Residue replacements in a minibinder against a TriTu family immunity protein

A strand glycine, bare of any side chain and flanked by a methionine and an arginine, lay at the centre of the site on this Bacillales immunity protein of the TriTu family. A 70-residue helical minibinder was modelled against it. All structures and binding effects described here came from calculation rather than experiment.

Target sequence: MLTLLKEWLSQNEKKLEGLGIKLDDLTYSVEGSPDPSLSVDHVSDSSMGRITVWSSKKIDIEVIDFNTGDTKLYEQKEITDDFPNFDLLLENYVKNMQ

Starting binder: NKIAKLKQQLASLLASIAFLKAIRRNGGDPTYEEIERLLERAERRLDFVARVLPYLEEKEKEKEKKKKKQ

Backbone model:
Amino acid sequence: MLTLLKEWLSQNEKKLEGLGIKLDDLTYSVEGSPDPSLSVDHVSDSSMGRITVWSSKKIDIEVIDFNTGDTKLYEQKEITDDFPNFDLLLENYVKNMQ
Amino acid sequence: NKIAKLKQQLASLLASIAFLKAIRRNGGDPTYEEIERLLERAERRLDFVARVLPYLEEKEKEKEKKKKKQ
Repeated sequence: MLTLLKEWLSQNEKKLEGLGIKLDDLTYSVEGSPDPSLSVDHVSDSSMGRITVWSSKKIDIEVIDFNTGDTKLYEQKEITDDFPNFDLLLENYVKNMQ
Repeated sequence: NKIAKLKQQLASLLASIAFLKAIRRNGGDPTYEEIERLLERAERRLDFVARVLPYLEEKEKEKEKKKKKQ
């Protein structure tokens, strides 16, 4: 799960930058975590966003609007596929980051 | 005030985390797995809000600088 998200990020970096969405940080869970995770932060002129995936196939998606200070997207999902379509999973994330 | 709103959310998350840690310390229900999941999500959310705050503060500083130059 973590590697799949990182591959999606690599494949989509230029597209996201063209939309004004820049990668800010990557944070892995601590060594020895029973459920390893990866958090990916993005920043745009309007918002800051975070995508978190766990090895247990959980995904959390959050976006906070800089203009209002409100959380404009907050999703907690469970991924049932071994090869998820991140383009679909992250469609609303990318939309809210613009 | 949007900065005050984020600071309030951060304080609320700290309180939630303290509450969940107290439940974990006492043991029992909800199950240990459920408490750990709730704690991890709350702590990640706290970390995220804490990272947003300095970006918002920096944007406000830049906005004030442009305003003074006009």

The binder's second helix lay across the target's strands, with Phe48 over target Gly49, while its first helix reached the loop around target Asn67. Every replacement was made in the binder and judged against the current lead, initially the starting design.

Trial 1. R41Q+F48D+Y55I was predicted to be severely damaging, and the variant could not be placed reliably. Binder Phe48 had packed against target Met48, Gly49, Arg50, Glu62 and Ile64. Binder Arg41 had formed a salt bridge with target Asp60, and Tyr55 a hydrogen bond with target Asp24. A carboxylate probably suited the largely nonpolar Phe48 site poorly, but the effects could not be separated.

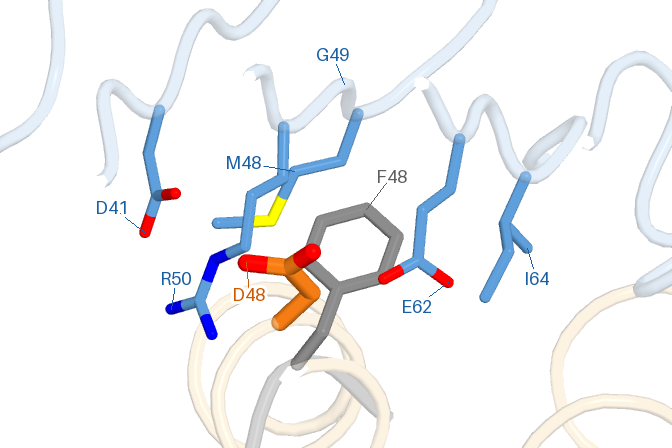
F48D, laid onto the earlier design's pose, near target Met48, Gly49, Arg50 and Ile64, with the old side chain gray, the new one orange and target residues blue. Each close-up shows one of several predicted models, with close polar atoms joined by dashes; the text follows the consensus of the predictions, so the two can differ.

Trial 2. L6M+F48Y+L56F ranked worse, and its binding position was uncertain. Binder Leu6 had rested on target Ile64 and Leu56 on target Phe66, so each replacement disturbed a hydrophobic contact. Any of them could have contributed.

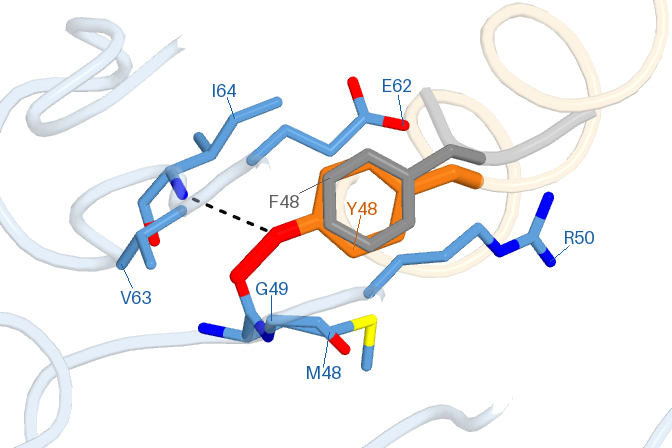
F48Y with target Met48, Gly49, Arg50, Glu62 and Ile64.

Trial 3. With F48Y alone, the modelled interface deteriorated, again leaving no dependable pose. Tyrosine adds only a hydroxyl to phenylalanine, which suggested that the site over target Gly49 lacked room or a hydrogen-bond partner for it. This replacement may also have explained the previous result.

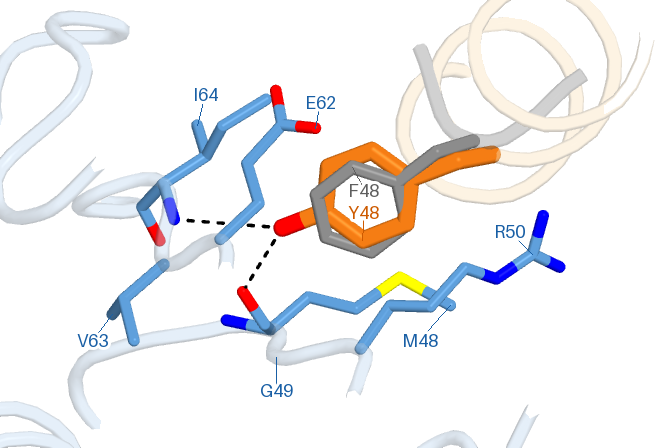
F48Y among target Gly49, Glu62, Val63 and Ile64.

Trial 4. K59Q was predicted to be tolerated, with no real gain, and was not kept. Binder Lys59 had hydrogen-bonded to the backbone of target Asp45 and packed against target Phe66, whereas glutamine only grazed Phe66. The lysine's contacts therefore seemed dispensable in this design.

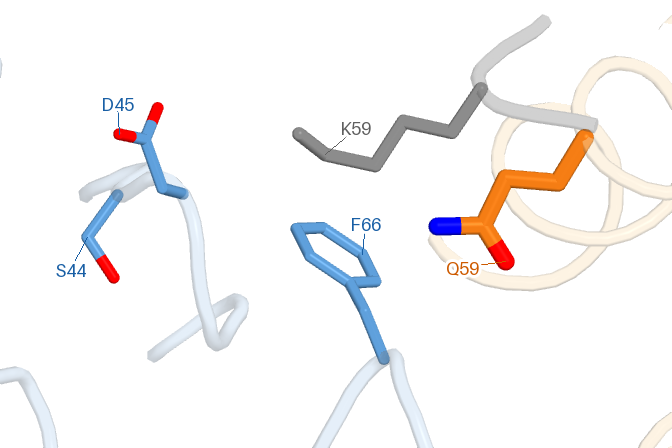
K59Q beside target Ser44, Asp45 and Phe66.

Trial 5. E40D+F48M+L56Y ranked worse. The binder's new methionine reached the same target residues as Phe48, its Asp40 kept target Trp54 and added a hydrogen bond to Ser37, and its Tyr56 touched target Phe66 and Asn67. Elsewhere, binder Lys5 lost its hydrogen bond to the target Thr68 backbone, and Leu6 left target Ile64. A flexible methionine may have fitted less snugly than a ring, although no single cause was established.

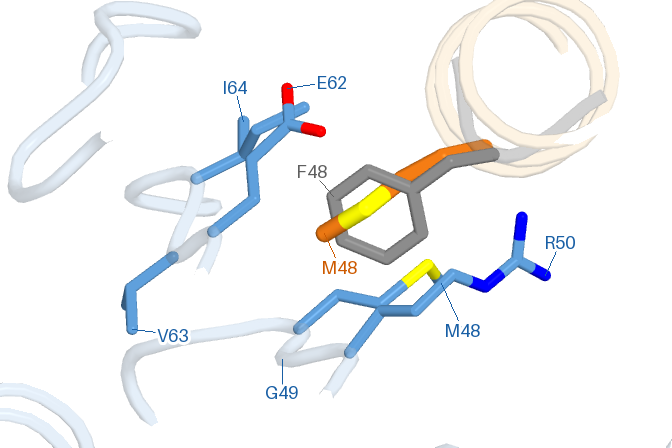
F48M with target Met48, Gly49, Arg50, Glu62 and Ile64.

Trial 6. Y55R+K59R was predicted to be advantageous and became the current lead. Binder Arg55 exchanged the tyrosine's hydrogen bond to target Asp24 for a salt bridge, keeping contact with Met48 and Phe66 but not Val43. Binder Arg59 preserved the lysine's contacts, and Lys2 gained a hydrogen bond to the target Asn67 backbone. Charge pairing at this acidic edge was a plausible reason, though neither replacement was tested alone.

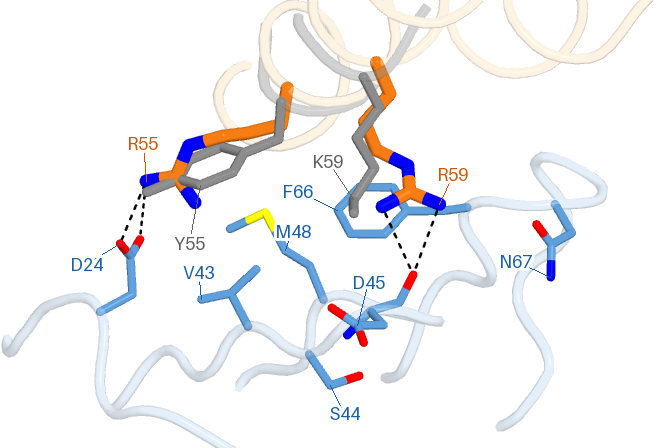
Y55R+K59R with target Asp24, Asp45, Met48 and Phe66.

Trial 7. R44V improved the modelled interface and was carried forward. Binder Arg44 had hydrogen-bonded to target Ser37, Ser39 and the Thr27 backbone. Valine gave these up, retained the backbone hydrogen bond to target Arg50 and the packing on Thr52, and touched Trp54, with which binder Glu40 lost contact. A compact nonpolar group may have suited this spot better than a long, charged one close to target Arg50.

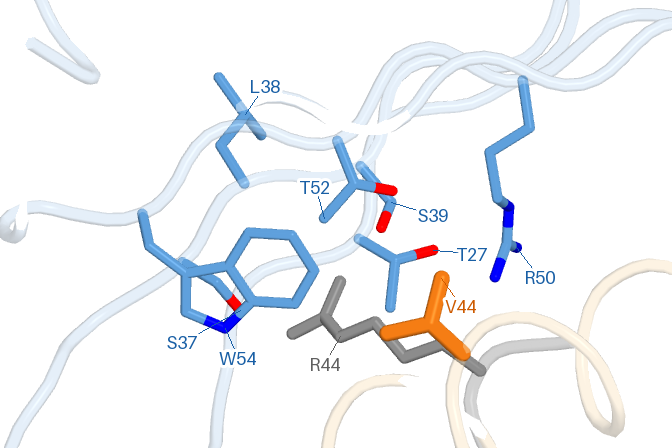
R44V near target Ser37, Ser39, Arg50, Thr52 and Trp54.

Trial 8. L56W ranked far worse. Like leucine, tryptophan packed against target Phe66, and it even added a hydrogen bond to that residue's backbone. However, binder Leu6 moved from target Ile64 to Gly69, suggesting that the bulky ring shifted the first helix.

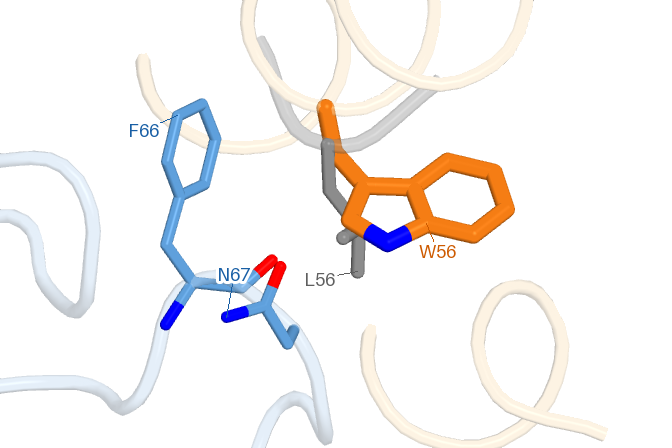
L56W beside target Phe66 and Asn67.

Trial 9. Under Q9I+R59V, the modelled interface deteriorated sharply. Binder position 9 had only slight target contact before and after, while the short Val59 lost both the target Asp45 backbone and Phe66. Since glutamine had been tolerated at 59, lost contacts alone did not explain the drop. Both new residues are beta-branched and may have been less favorable in the helices.

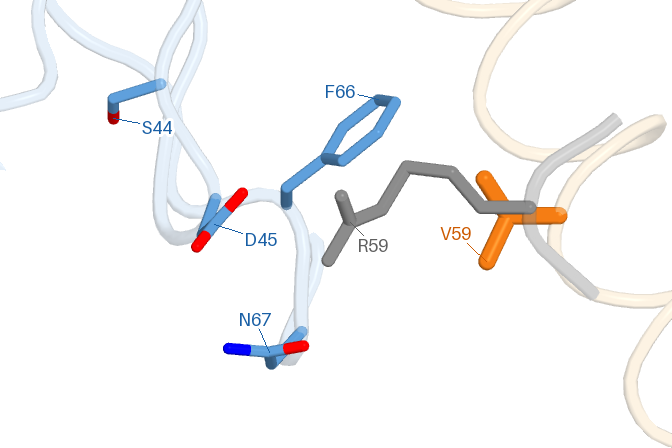
R59V with target Ser44, Asp45, Phe66 and Asn67.

Trial 10. K2P+Q9H+V49A ranked better and became the current lead. Binder Pro2 gave up the hydrogen bond to target Asn67 but packed against Asn67 and Thr68, while His9 and Ala49 remained marginal contacts. Binder Lys5 gained packing on target Gly69 and Asp70, and Arg37 a salt bridge with target Asp35. Proline is readily accommodated at the start of a helix and may have helped seat it against the loop, but the gain belonged to the combination.

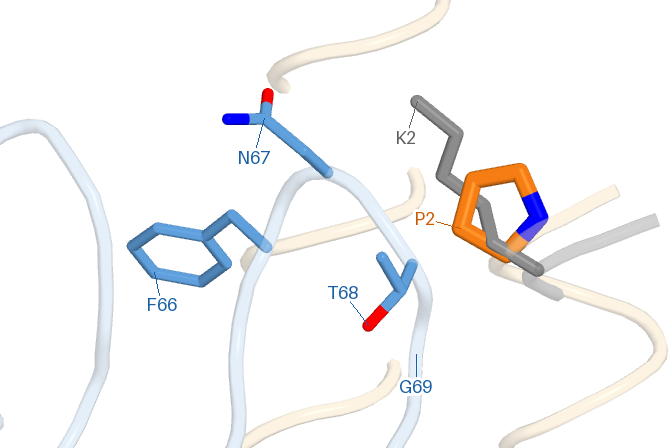
K2P beside target Asn67, Thr68 and Gly69.

Trial 11. R37I left the ranking essentially unchanged and was not adopted. Isoleucine kept the packing on target Lys58 but lost the salt bridge to target Asp35 and the hydrogen bond to Ser56. Removing a positive charge beside Lys58 may have offset those losses.

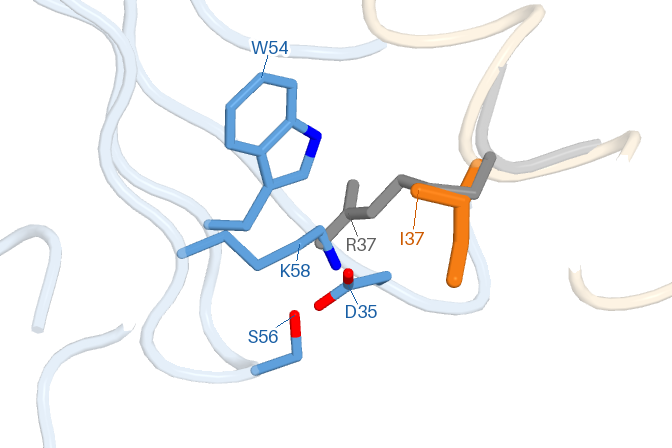
R37I with target Asp35, Trp54, Ser56 and Lys58.

Trial 12. F48D+R59Y was predicted to be highly damaging and yielded no trustworthy binding position. As in trial 1, aspartate replaced the binder's central ring and would have brought a negative charge near target Glu62. That was a likelier cause than the loss of the peripheral Arg59, though it was not isolated.

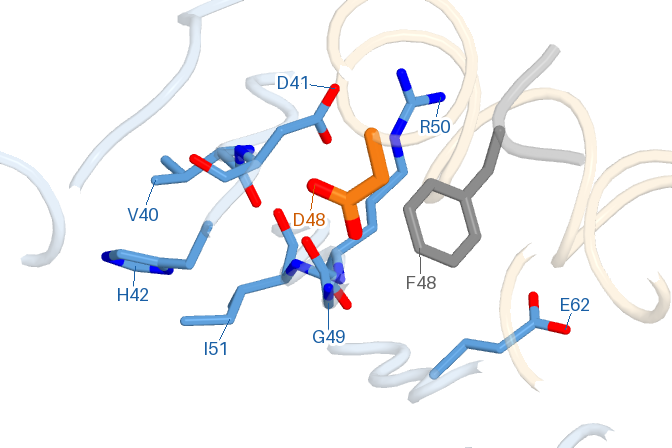
F48D, laid onto the earlier design's pose, near target Asp41, Gly49, Arg50 and Glu62.

Trial 13. E40D+R59Y was predicted to be tolerated, and the current lead stood. Binder Glu40, which had regained target Trp54 in the lead, passed that contact to aspartate. Binder Tyr59 kept target Phe66 and traded the Asp45 hydrogen bond for one to Asn67, while Arg37 lost its links to target Asp35 and Ser56. The tolerance of R59Y here pointed to F48D as the main problem in trial 12.

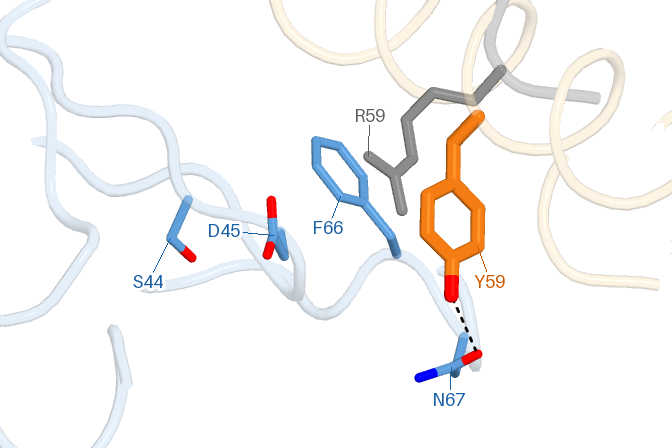
R59Y near target Asp45, Phe66 and Asn67.

Trial 14. R41L+F48Q ranked far worse, with no reliable placement on the target. Leucine could not reproduce binder Arg41's salt bridge to target Asp60, and glutamine put a polar amide where Phe48 had packed against target Met48 and Ile64. The result fitted a preference for the nonpolar ring but did not apportion the loss.

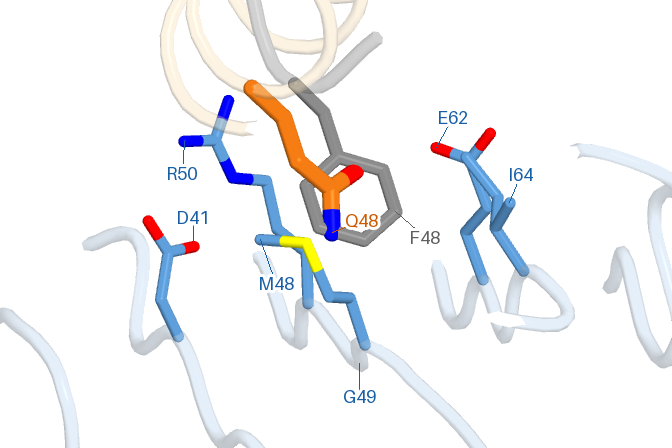
F48Q with target Met48, Gly49, Arg50, Glu62 and Ile64.

Trial 15. I35V+R55K made no appreciable difference to the modelled interface and was set aside. Binder position 35 had no persistent target contact with either residue, and Arg37 again lost its polar links. Binder Lys55 reproduced the salt bridge to target Asp24 and the packing on Met48 and Phe66, suggesting that either long, positive side chain could serve.

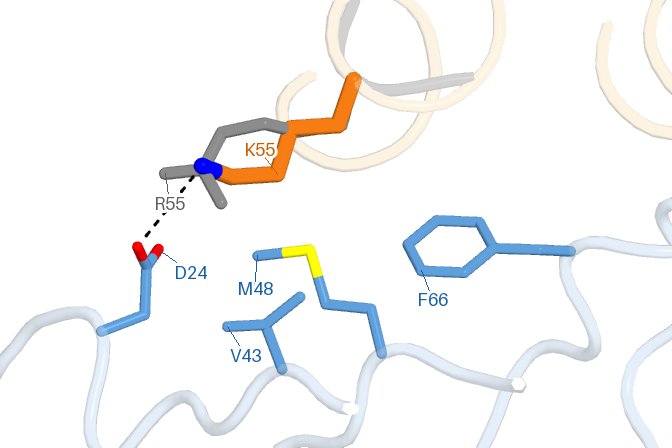
R55K with target Asp24, Val43, Met48 and Phe66.

Trial 16. R41M was predicted to be tolerated but was not retained. Binder Arg41 had packed against target Trp54, Asp60 and Gln76, whereas methionine only brushed the latter two. The Asp60 salt bridge disappeared, as did binder Arg37's polar links, so these appeared to contribute little. This made F48Q the stronger suspect in trial 14, although leucine itself was never tested alone.

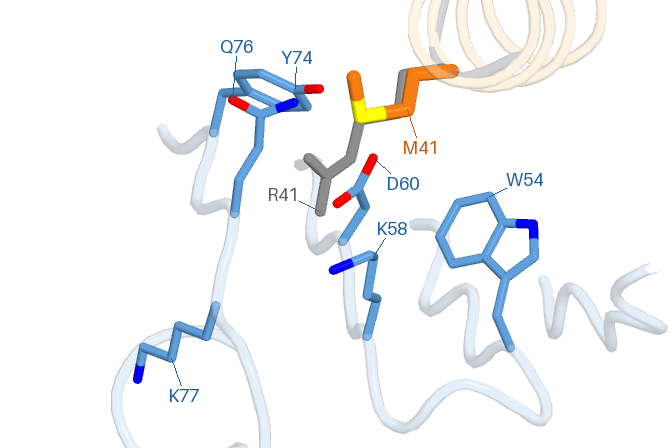
R41M near target Trp54, Asp60 and Gln76.

Trial 17. E40D alone ranked level with the current lead, which was kept. Aspartate preserved the hydrogen bond and packing with target Trp54 and avoided the close approach to the like-charged target Asp35. Binder Arg37 lost its bonds to target Asp35 and Ser56, and these small changes may have cancelled.

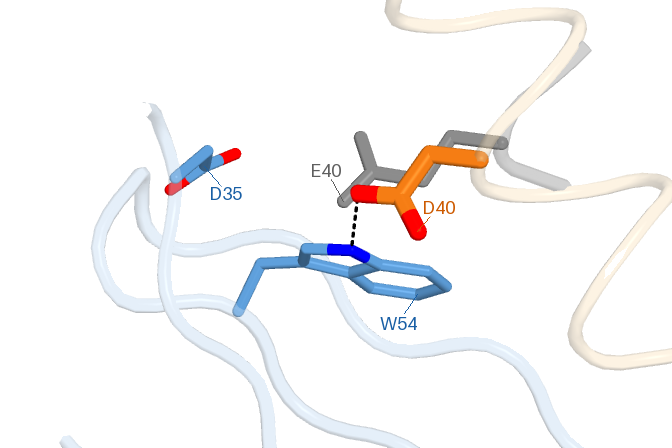
E40D beside target Asp35 and Trp54.

The best design was that of trial 10, carrying K2P+Q9H+R44V+V49A+Y55R+K59R. It ranked far better than the starting binder, and its interface was predicted with confidence.

Final binder: NPIAKLKQHLASLLASIAFLKAIRRNGGDPTYEEIERLLERAEVRLDFAARVLPRLEEREKEKEKKKKKQ

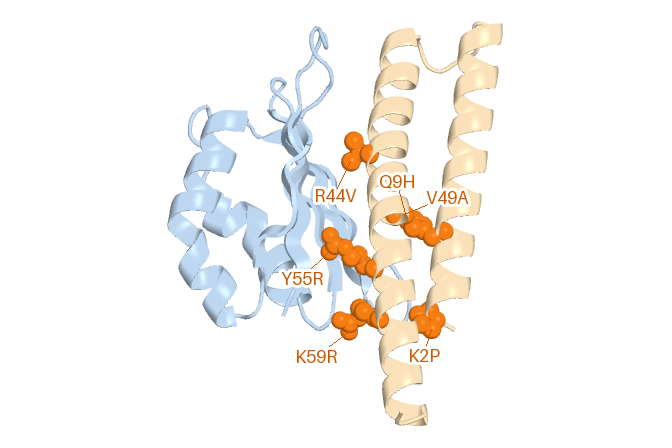
The final complex, with the target pale blue, the binder pale orange and side chains that differ from the start as orange spheres.

The predictions favored phenylalanine at binder position 48, over target Gly49 and between Met48 and Ile64. Every variant that replaced it ranked worse, including tyrosine alone. Around it, they favored compact valine at 44 against target Thr52, leucine at 56 against Phe66, and a long, positive side chain at 55 reaching Asp24. Proline at 2 was favored as part of a combination. Binder Arg45, Asp47 and Arg51 formed salt bridges with target Glu62, Arg50 and Asp25/Asp41, respectively, and Val52 packed on target Met48 and Ile64, but these positions were never varied.

Binder positions 37, 40, 41 and 59 accepted some replacements with little predicted effect. The changes to avoid were polar or charged groups at 48, tryptophan at 56, and the pairing of isoleucine at 9 with valine at 59. Overall, the models favored a closely fitted hydrophobic centre with complementary charges around it, and extra hydrogen bonds did not by themselves make a design better.